Fitting an Antibody to a Bacterial Response Regulator

The site on this bacterial response regulator transcription factor poses a mixed chemical problem. A loop presents greasy side chains, while the neighboring helices carry both positive and negative charges. A binder, here an antibody Fv, must cover the nonpolar surface without burying charged groups that have no partner.

Target sequence: MRGTSRSWRPPPFPEEALTEKEHRVLDLLAQGMTNKQIGAAVFLAEGTVKNYVSRIMEKLHAHTRTELALRAARRR

Starting antibody: VH: QVQLVQSGAEVKKPGASVKVSCKASGYTFTDHLINWVRQAPGQGLEWMGWISPSDGDANYAQKVQGRVTMTADTSTSTAYMDLRSLRSDDTAVYYCARLDEVDDGSDDENLVVWGQGTTVTVSS VL: DIVMTQTPLSLSVTPGQPASISCKSSQSLLYKYGTHLLYWYLQKPGQPPQLLIYEASKRYSGVPDRFSGSGSGTDFTLKISRVEAEDVGIYYCMQTYSPPPTFGQGTKVEIK

Predicted structure:
Amino acid sequence: MRGTSRSWRPPPFPEEALTEKEHRVLDLLAQGMTNKQIGAAVFLAEGTVKNYVSRIMEKLHAHTRTELALRAARRR
Amino acid sequence: QVQLVQSGAEVKKPGASVKVSCKASGYTFTDHLINWVRQAPGQGLEWMGWISPSDGDANYAQKVQGRVTMTADTSTSTAYMDLRSLRSDDTAVYYCARLDEVDDGSDDENLVVWGQGTTVTVSS
Amino acid sequence: DIVMTQTPLSLSVTPGQPASISCKSSQSLLYKYGTHLLYWYLQKPGQPPQLLIYEASKRYSGVPDRFSGSGSGTDFTLKISRVEAEDVGIYYCMQTYSPPPTFGQGTKVEIK
């Protein structure tokens, strides 16, 4: 469990977690790749990757790319 | 239904150019890369590069760098591969393909889609 | 570039018998959490390639269960439990672990 910010919610069920492609995007982001580099790896346009990152940030309640990268690194 | 429909067969002489078209339908054209892959007679598949329709950026395999230009026309949802200074060893079937990474949680039913192929024959 | 090496390059099989194709990569394709970024394609005569297996072992939509993939690290295998006439063609492995994507040389499967 991680710390809460302003309101507590029960942990999401596994089906509400990241999809496998969302995990892939998150892991590449955590390696320091740009959205363009991530797109090259998964064969998506940069704008589509940007939408994936936004969706991941919403699911993980992250407000910055750096916060998102730190969470990916700590989920070991 | 996602489809990639390519232009017809071409016969060219050495030194000429060829421009193959790939018309996309059934999806948002600007969301995905279009890859080009060729196959010489009796040989395997060789990746040539990709084009990003959203911004026109392209990436080319080193073997064809300098002789190839990949473009996209978003108004017609059509990608193009222009290969110049043709040689006999450019004789091949040329494919366009969406090669999106496949996973279990994808929102898109047709993540990997290949065009039907375009035969280019270079002979003197 | 990651080099993909397939063996055998040609395979002649009696209908109804199993077939096995090997693919070796020049470096590990293991991604985090046990995922291997390795694909298997079949190219039937006169057709574009069609995807059979993704993540080394998962069947793509619509692929019969007689096809199975296995392996890890640098060594991968595609098996066909009972070869049918419609399975004739050239089989390719492909990696997407590191750009550019690269293919094996192909394994031609024929019916005896």

Residues are numbered sequentially along each chain, without an antibody numbering scheme. All structures and binding effects described here are computed, and none is an experimental measurement.

The starting antibody is the initial working design. Its heavy-chain His32, Leu33 and Leu99 gather around target Phe43 and Leu44, while heavy-chain Glu101 pairs with target Arg24, and heavy-chain Asp55 and Asp57 with target Lys36.

1. Heavy-chain S52R with light-chain Y33F is predicted to bind far worse, and the working design stands. The original serine only grazes target Ala45, as the tyrosine does target Asp27. The variant has no reliable modelled placement. Arginine may be too large for the serine's space, but the loss of the tyrosine hydroxyl could also contribute.

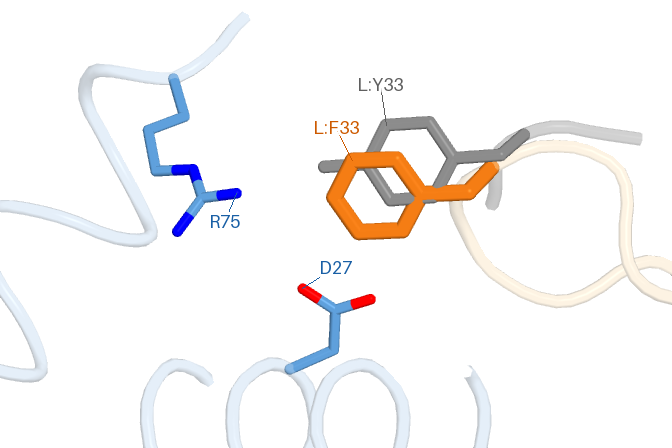
Light-chain Y33F, overlaid on the earlier pose near target Asp27 and Arg75, with the old side chain gray, the new one orange and target residues blue. Throughout, dashed lines are the polar contacts of just the one model drawn; a bond that most other predictions lack is treated as absent in the text.

2. The heavy-chain replacements L33E and S54T are predicted to be strongly deleterious and are discarded. Leu33 lies against target Phe43 and Leu44, whereas Ser54 scarcely reaches target Ala45. No dependable pose emerges. The cost of pressing a carboxylate against hydrocarbon is a plausible cause, although the threonine's effect cannot be separated.

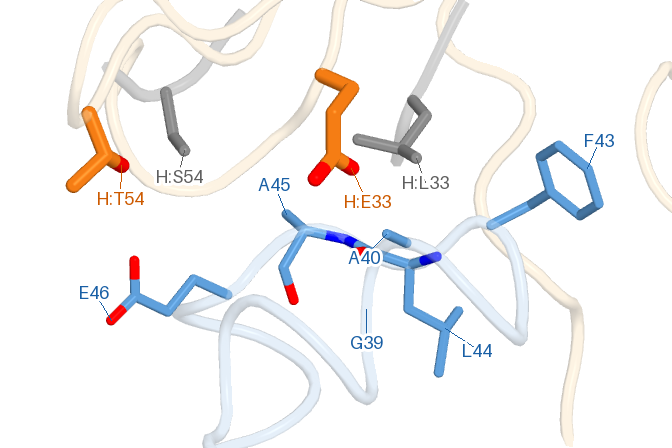
Heavy-chain L33E and S54T beside target Phe43, Leu44 and Ala45.

3. Combining heavy-chain L33P and E101T gives a much poorer predicted binder, which is set aside. Its position on the target is uncertain. Proline removes leucine's reach toward target Phe43 and Leu44 and constrains the backbone. Threonine cannot reproduce the salt bridge from Glu101 to target Arg24. Either loss could be responsible.

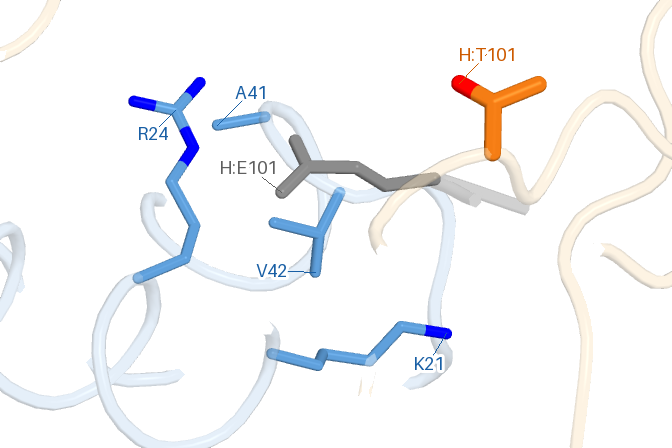
Heavy-chain E101T, overlaid on the earlier pose near target Lys21, Arg24 and Val42.

4. With heavy-chain L33W and L99F, the modelled interface deteriorates sharply, so both leucines stay. Each contacts target Phe43 in the working design, and the variant finds no convincing pose. Since both replacements are hydrophobic, the likely difficulty is shape: two larger, rigid side chains may crowd the space that receives the target's ring.

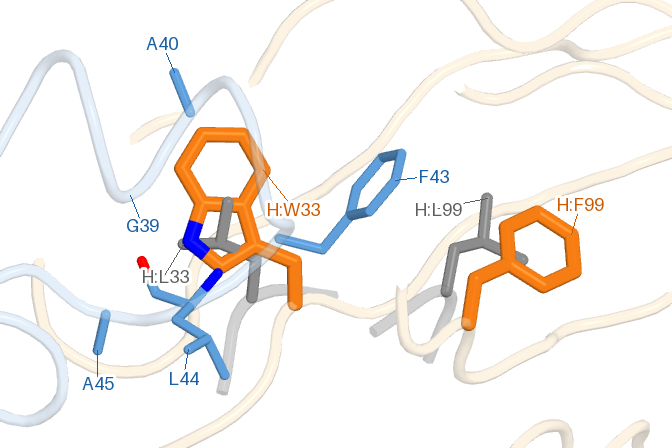
Heavy-chain L33W and L99F around target Phe43 and Leu44.

5. Light-chain Y31M is predicted to be neutral and is not adopted. Tyr31, in CDR-L1, rests on target Arg24 and Asp27 and hydrogen-bonds to the latter. Methionine meets target Leu28 and Gln31 instead, in a shifted pose. Heavy-chain Glu101 loses its hold on target Val42, while heavy-chain Asp100 gains contact with target Phe43 and Leu44. The exchanges appear to balance.

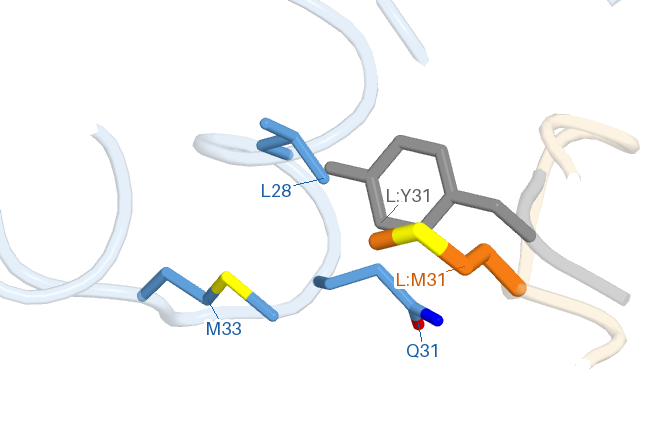
Light-chain Y31M near target Leu28, Gln31 and Met33, with the old binder overlaid on the new pose.

6. Heavy-chain S54Q is predicted to bind far better and becomes the working design. Where serine in CDR-H2 merely brushes target Ala45, glutamine packs against it and hydrogen-bonds to the backbone of target Gly47. Its length apparently lets the methylene groups cover a small nonpolar surface while the amide reaches a polar partner. Elsewhere, heavy-chain Asn110 gains a hydrogen bond to target Lys21.

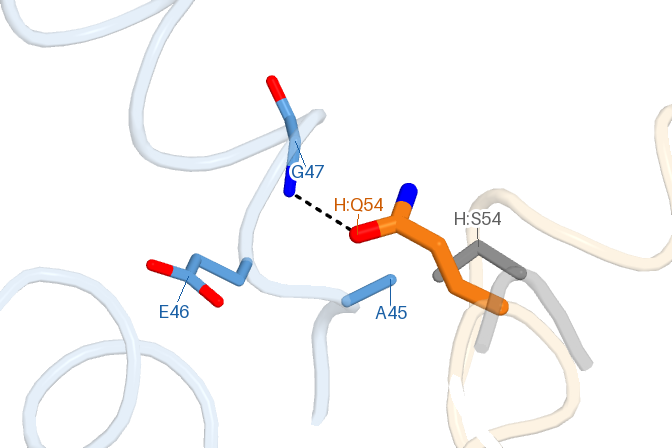
Heavy-chain S54Q beside target Ala45, Glu46 and Gly47.

7. Heavy-chain E101I with D103W is a poorer predicted binder and is not kept. In CDR-H3, Glu101 pairs with target Arg24 and makes backbone hydrogen bonds to target Lys21 and Val42, while Asp103 lies against target Glu20 and Lys21. Isoleucine and tryptophan make only glancing contact, and the salt bridge from heavy-chain Asp55 to target Lys36 also disappears. Some new packing forms elsewhere, but hydrophobic bulk seems a poor match for this charged surface.

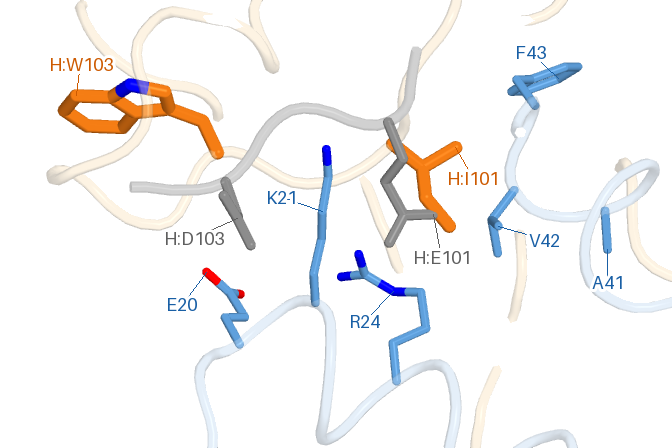
Heavy-chain E101I and D103W facing target Glu20, Lys21, Arg24 and Val42.

8. The modelled interface deteriorates greatly with heavy-chain L99Y and D104S, and both are dropped. Locally, the changes look attractive: tyrosine packs on target Val42 and Phe43, where leucine now has little contact, and serine removes a negative charge near target Glu20. However, the pose shifts. Heavy-chain Glu101 loses its backbone hydrogen bonds, and heavy-chain Asp55 parts from target Lys36. As in design 4, a ring at position 99 may displace more than it adds.

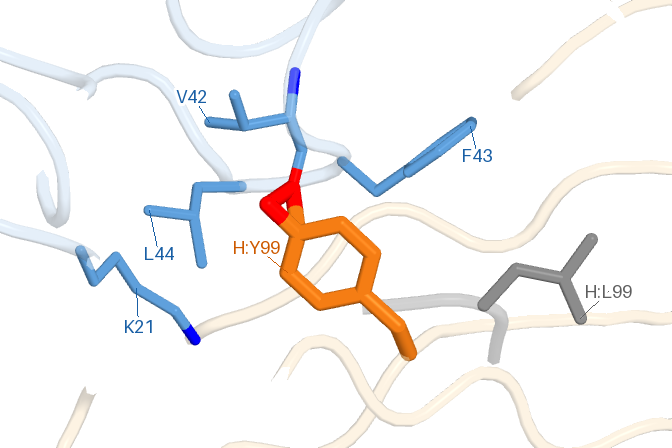
Heavy-chain L99Y against target Val42, Phe43 and Leu44.

9. Heavy-chain D31F and H32W together are predicted to be beneficial, giving a new working design. Position 31 in CDR-H1 keeps its hydrogen bonds to target Ala45 and Thr48, which use the antibody's backbone. Tryptophan follows histidine in contacting target Leu44, and its larger ring may cover the leucine better. Heavy-chain Asp100 gains a salt bridge to target Lys21, and heavy-chain Leu99 and Glu101 settle against target Phe43, although Glu101 loses its backbone hydrogen bonds. Neither replacement can be credited alone.

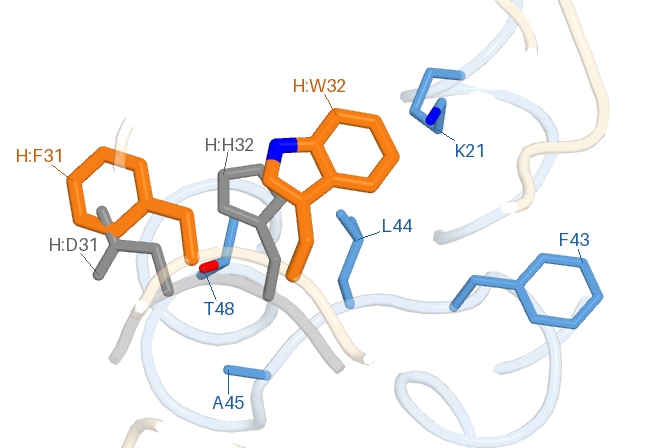
Heavy-chain D31F and H32W near target Leu44, Ala45 and Thr48.

10. Heavy-chain N110G is predicted to bind much worse, so asparagine remains. Asn110 has no steady target contact in the working design, yet the variant cannot be placed with confidence. The contacts do not explain this result. Glycine's flexibility may loosen the conformation of CDR-H3.

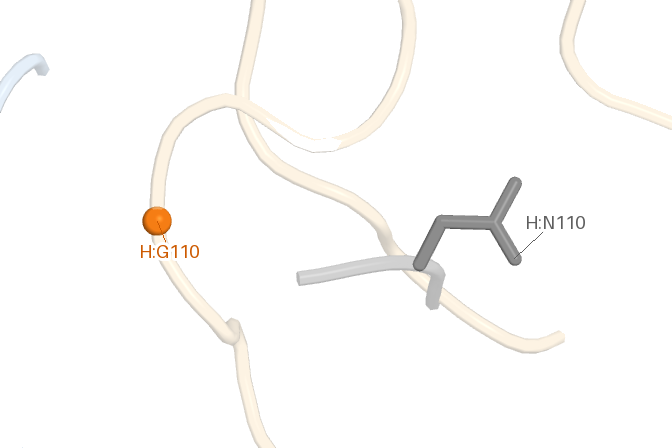
Heavy-chain N110G, overlaid on the earlier pose, with no target residue close enough to draw.

11. Pairing heavy-chain W32H with N110G is also predicted to be strongly deleterious, and the working design is unchanged. The pair removes the tryptophan that lies on target Leu44, and no trustworthy pose results. Because N110G produces such a loss by itself, this design says little about histidine versus tryptophan.

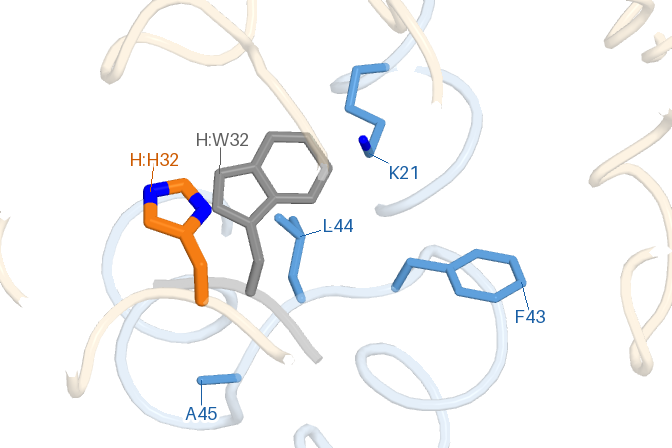
Heavy-chain W32H near target Phe43, Leu44 and Ala45.

12. With heavy-chain F31L and E101D, the modelled interface improves, and both replacements enter the working design. Leucine preserves the backbone hydrogen bonds to target Ala45 and Thr48. Glu101 forms a salt bridge with target Arg24, whereas the shorter aspartate pairs with both Arg24 and Lys21 and still contacts target Val42 and Phe43. Shortening the side chain seems to position its charge to serve both basic residues.

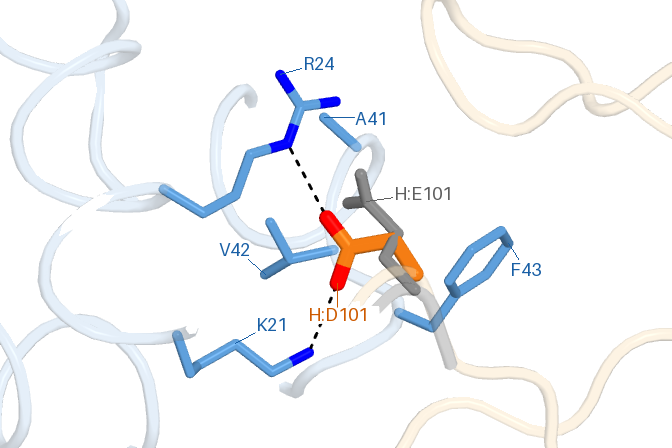
Heavy-chain E101D among target Lys21, Arg24, Val42 and Phe43.

13. Heavy-chain T30I with light-chain Y97M leaves predicted binding about the same and is not carried forward. Threonine and isoleucine both only skim target Ala45 and Thr48. Light-chain position 97 hydrogen-bonds to target Arg24 through its backbone, which methionine supplies just as tyrosine does.

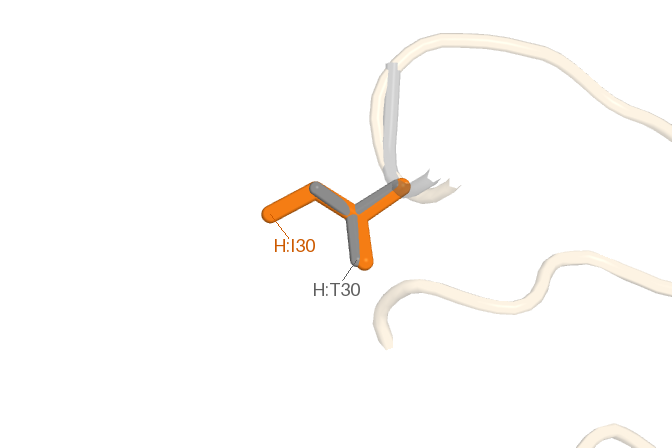
Heavy-chain T30I, with no target residue close enough to draw.

14. Heavy-chain L31F is predicted to be neutral, and leucine stays. The backbone hydrogen bonds to target Ala45 and Thr48 persist, and light-chain Tyr31 adds one to the backbone of target Glu20. Because this replacement reverses half of design 12 without evident cost, it points to E101D as the source of that gain.

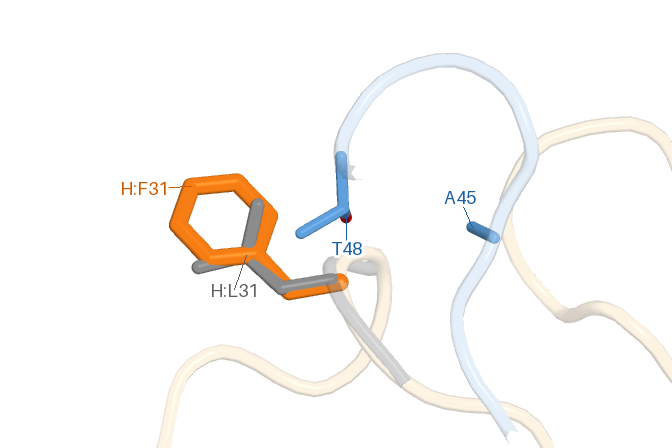
Heavy-chain L31F beside target Ala45 and Thr48.

15. Predicted binding is essentially unchanged by heavy-chain D100N with light-chain Y31D, and neither is retained. At heavy-chain position 100, a hydrogen bond replaces the salt bridge to target Lys21. The light-chain aspartate gives up tyrosine's packing on target His23, Arg24 and Asp27, along with its hydrogen bonds, and heavy-chain Asp104 loses a hydrogen bond to target Thr19. Light-chain Tyr33 gains contact with target His23, but the contacts do not fully explain why the losses cost so little.

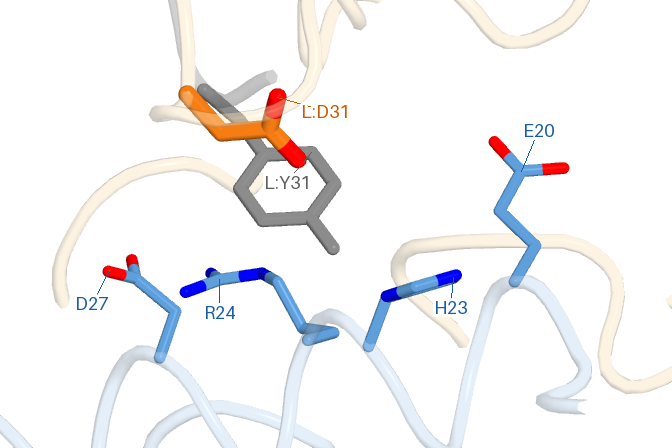
Light-chain Y31D near target Glu20, His23, Arg24 and Asp27.

Design 12 is the best overall. It differs from the start by heavy-chain D31L, H32W, S54Q and E101D, has a confidently modelled interface, and is predicted to bind far better.

Final antibody: VH: QVQLVQSGAEVKKPGASVKVSCKASGYTFTLWLINWVRQAPGQGLEWMGWISPQDGDANYAQKVQGRVTMTADTSTSTAYMDLRSLRSDDTAVYYCARLDDVDDGSDDENLVVWGQGTTVTVSS VL: DIVMTQTPLSLSVTPGQPASISCKSSQSLLYKYGTHLLYWYLQKPGQPPQLLIYEASKRYSGVPDRFSGSGSGTDFTLKISRVEAEDVGIYYCMQTYSPPPTFGQGTKVEIK

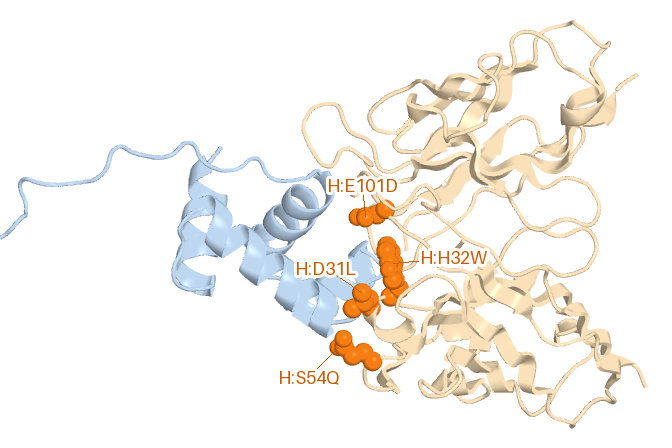
The whole final complex, with the target pale blue, the antibody pale orange and side chains that differ from the start as orange spheres.

For this target, the predictions favor a closely fitted nonpolar center with polar partners around it. Target Phe43 and Leu44 are best served here by leucines at heavy-chain positions 33 and 99, with tryptophan alongside at 32. Heavy-chain position 54 benefits from glutamine, which is long enough to cover target Ala45 and reach the backbone of Gly47. Target Lys21 and Arg24 favor an acid at heavy-chain position 101, preferably aspartate, while heavy-chain Asp55 and Asp57 pair with target Lys36. Heavy-chain position 31 and light-chain position 97 bond through their backbones and appear tolerant of side-chain changes, as does light-chain position 31 despite its direct contacts.

The predictions argue most clearly against glycine at heavy-chain position 110. On the less certain evidence of paired replacements, they also disfavor charge, proline or a bulky ring at heavy-chain position 33, aromatic rings at 99, arginine at 52, and removal of the acid at 101.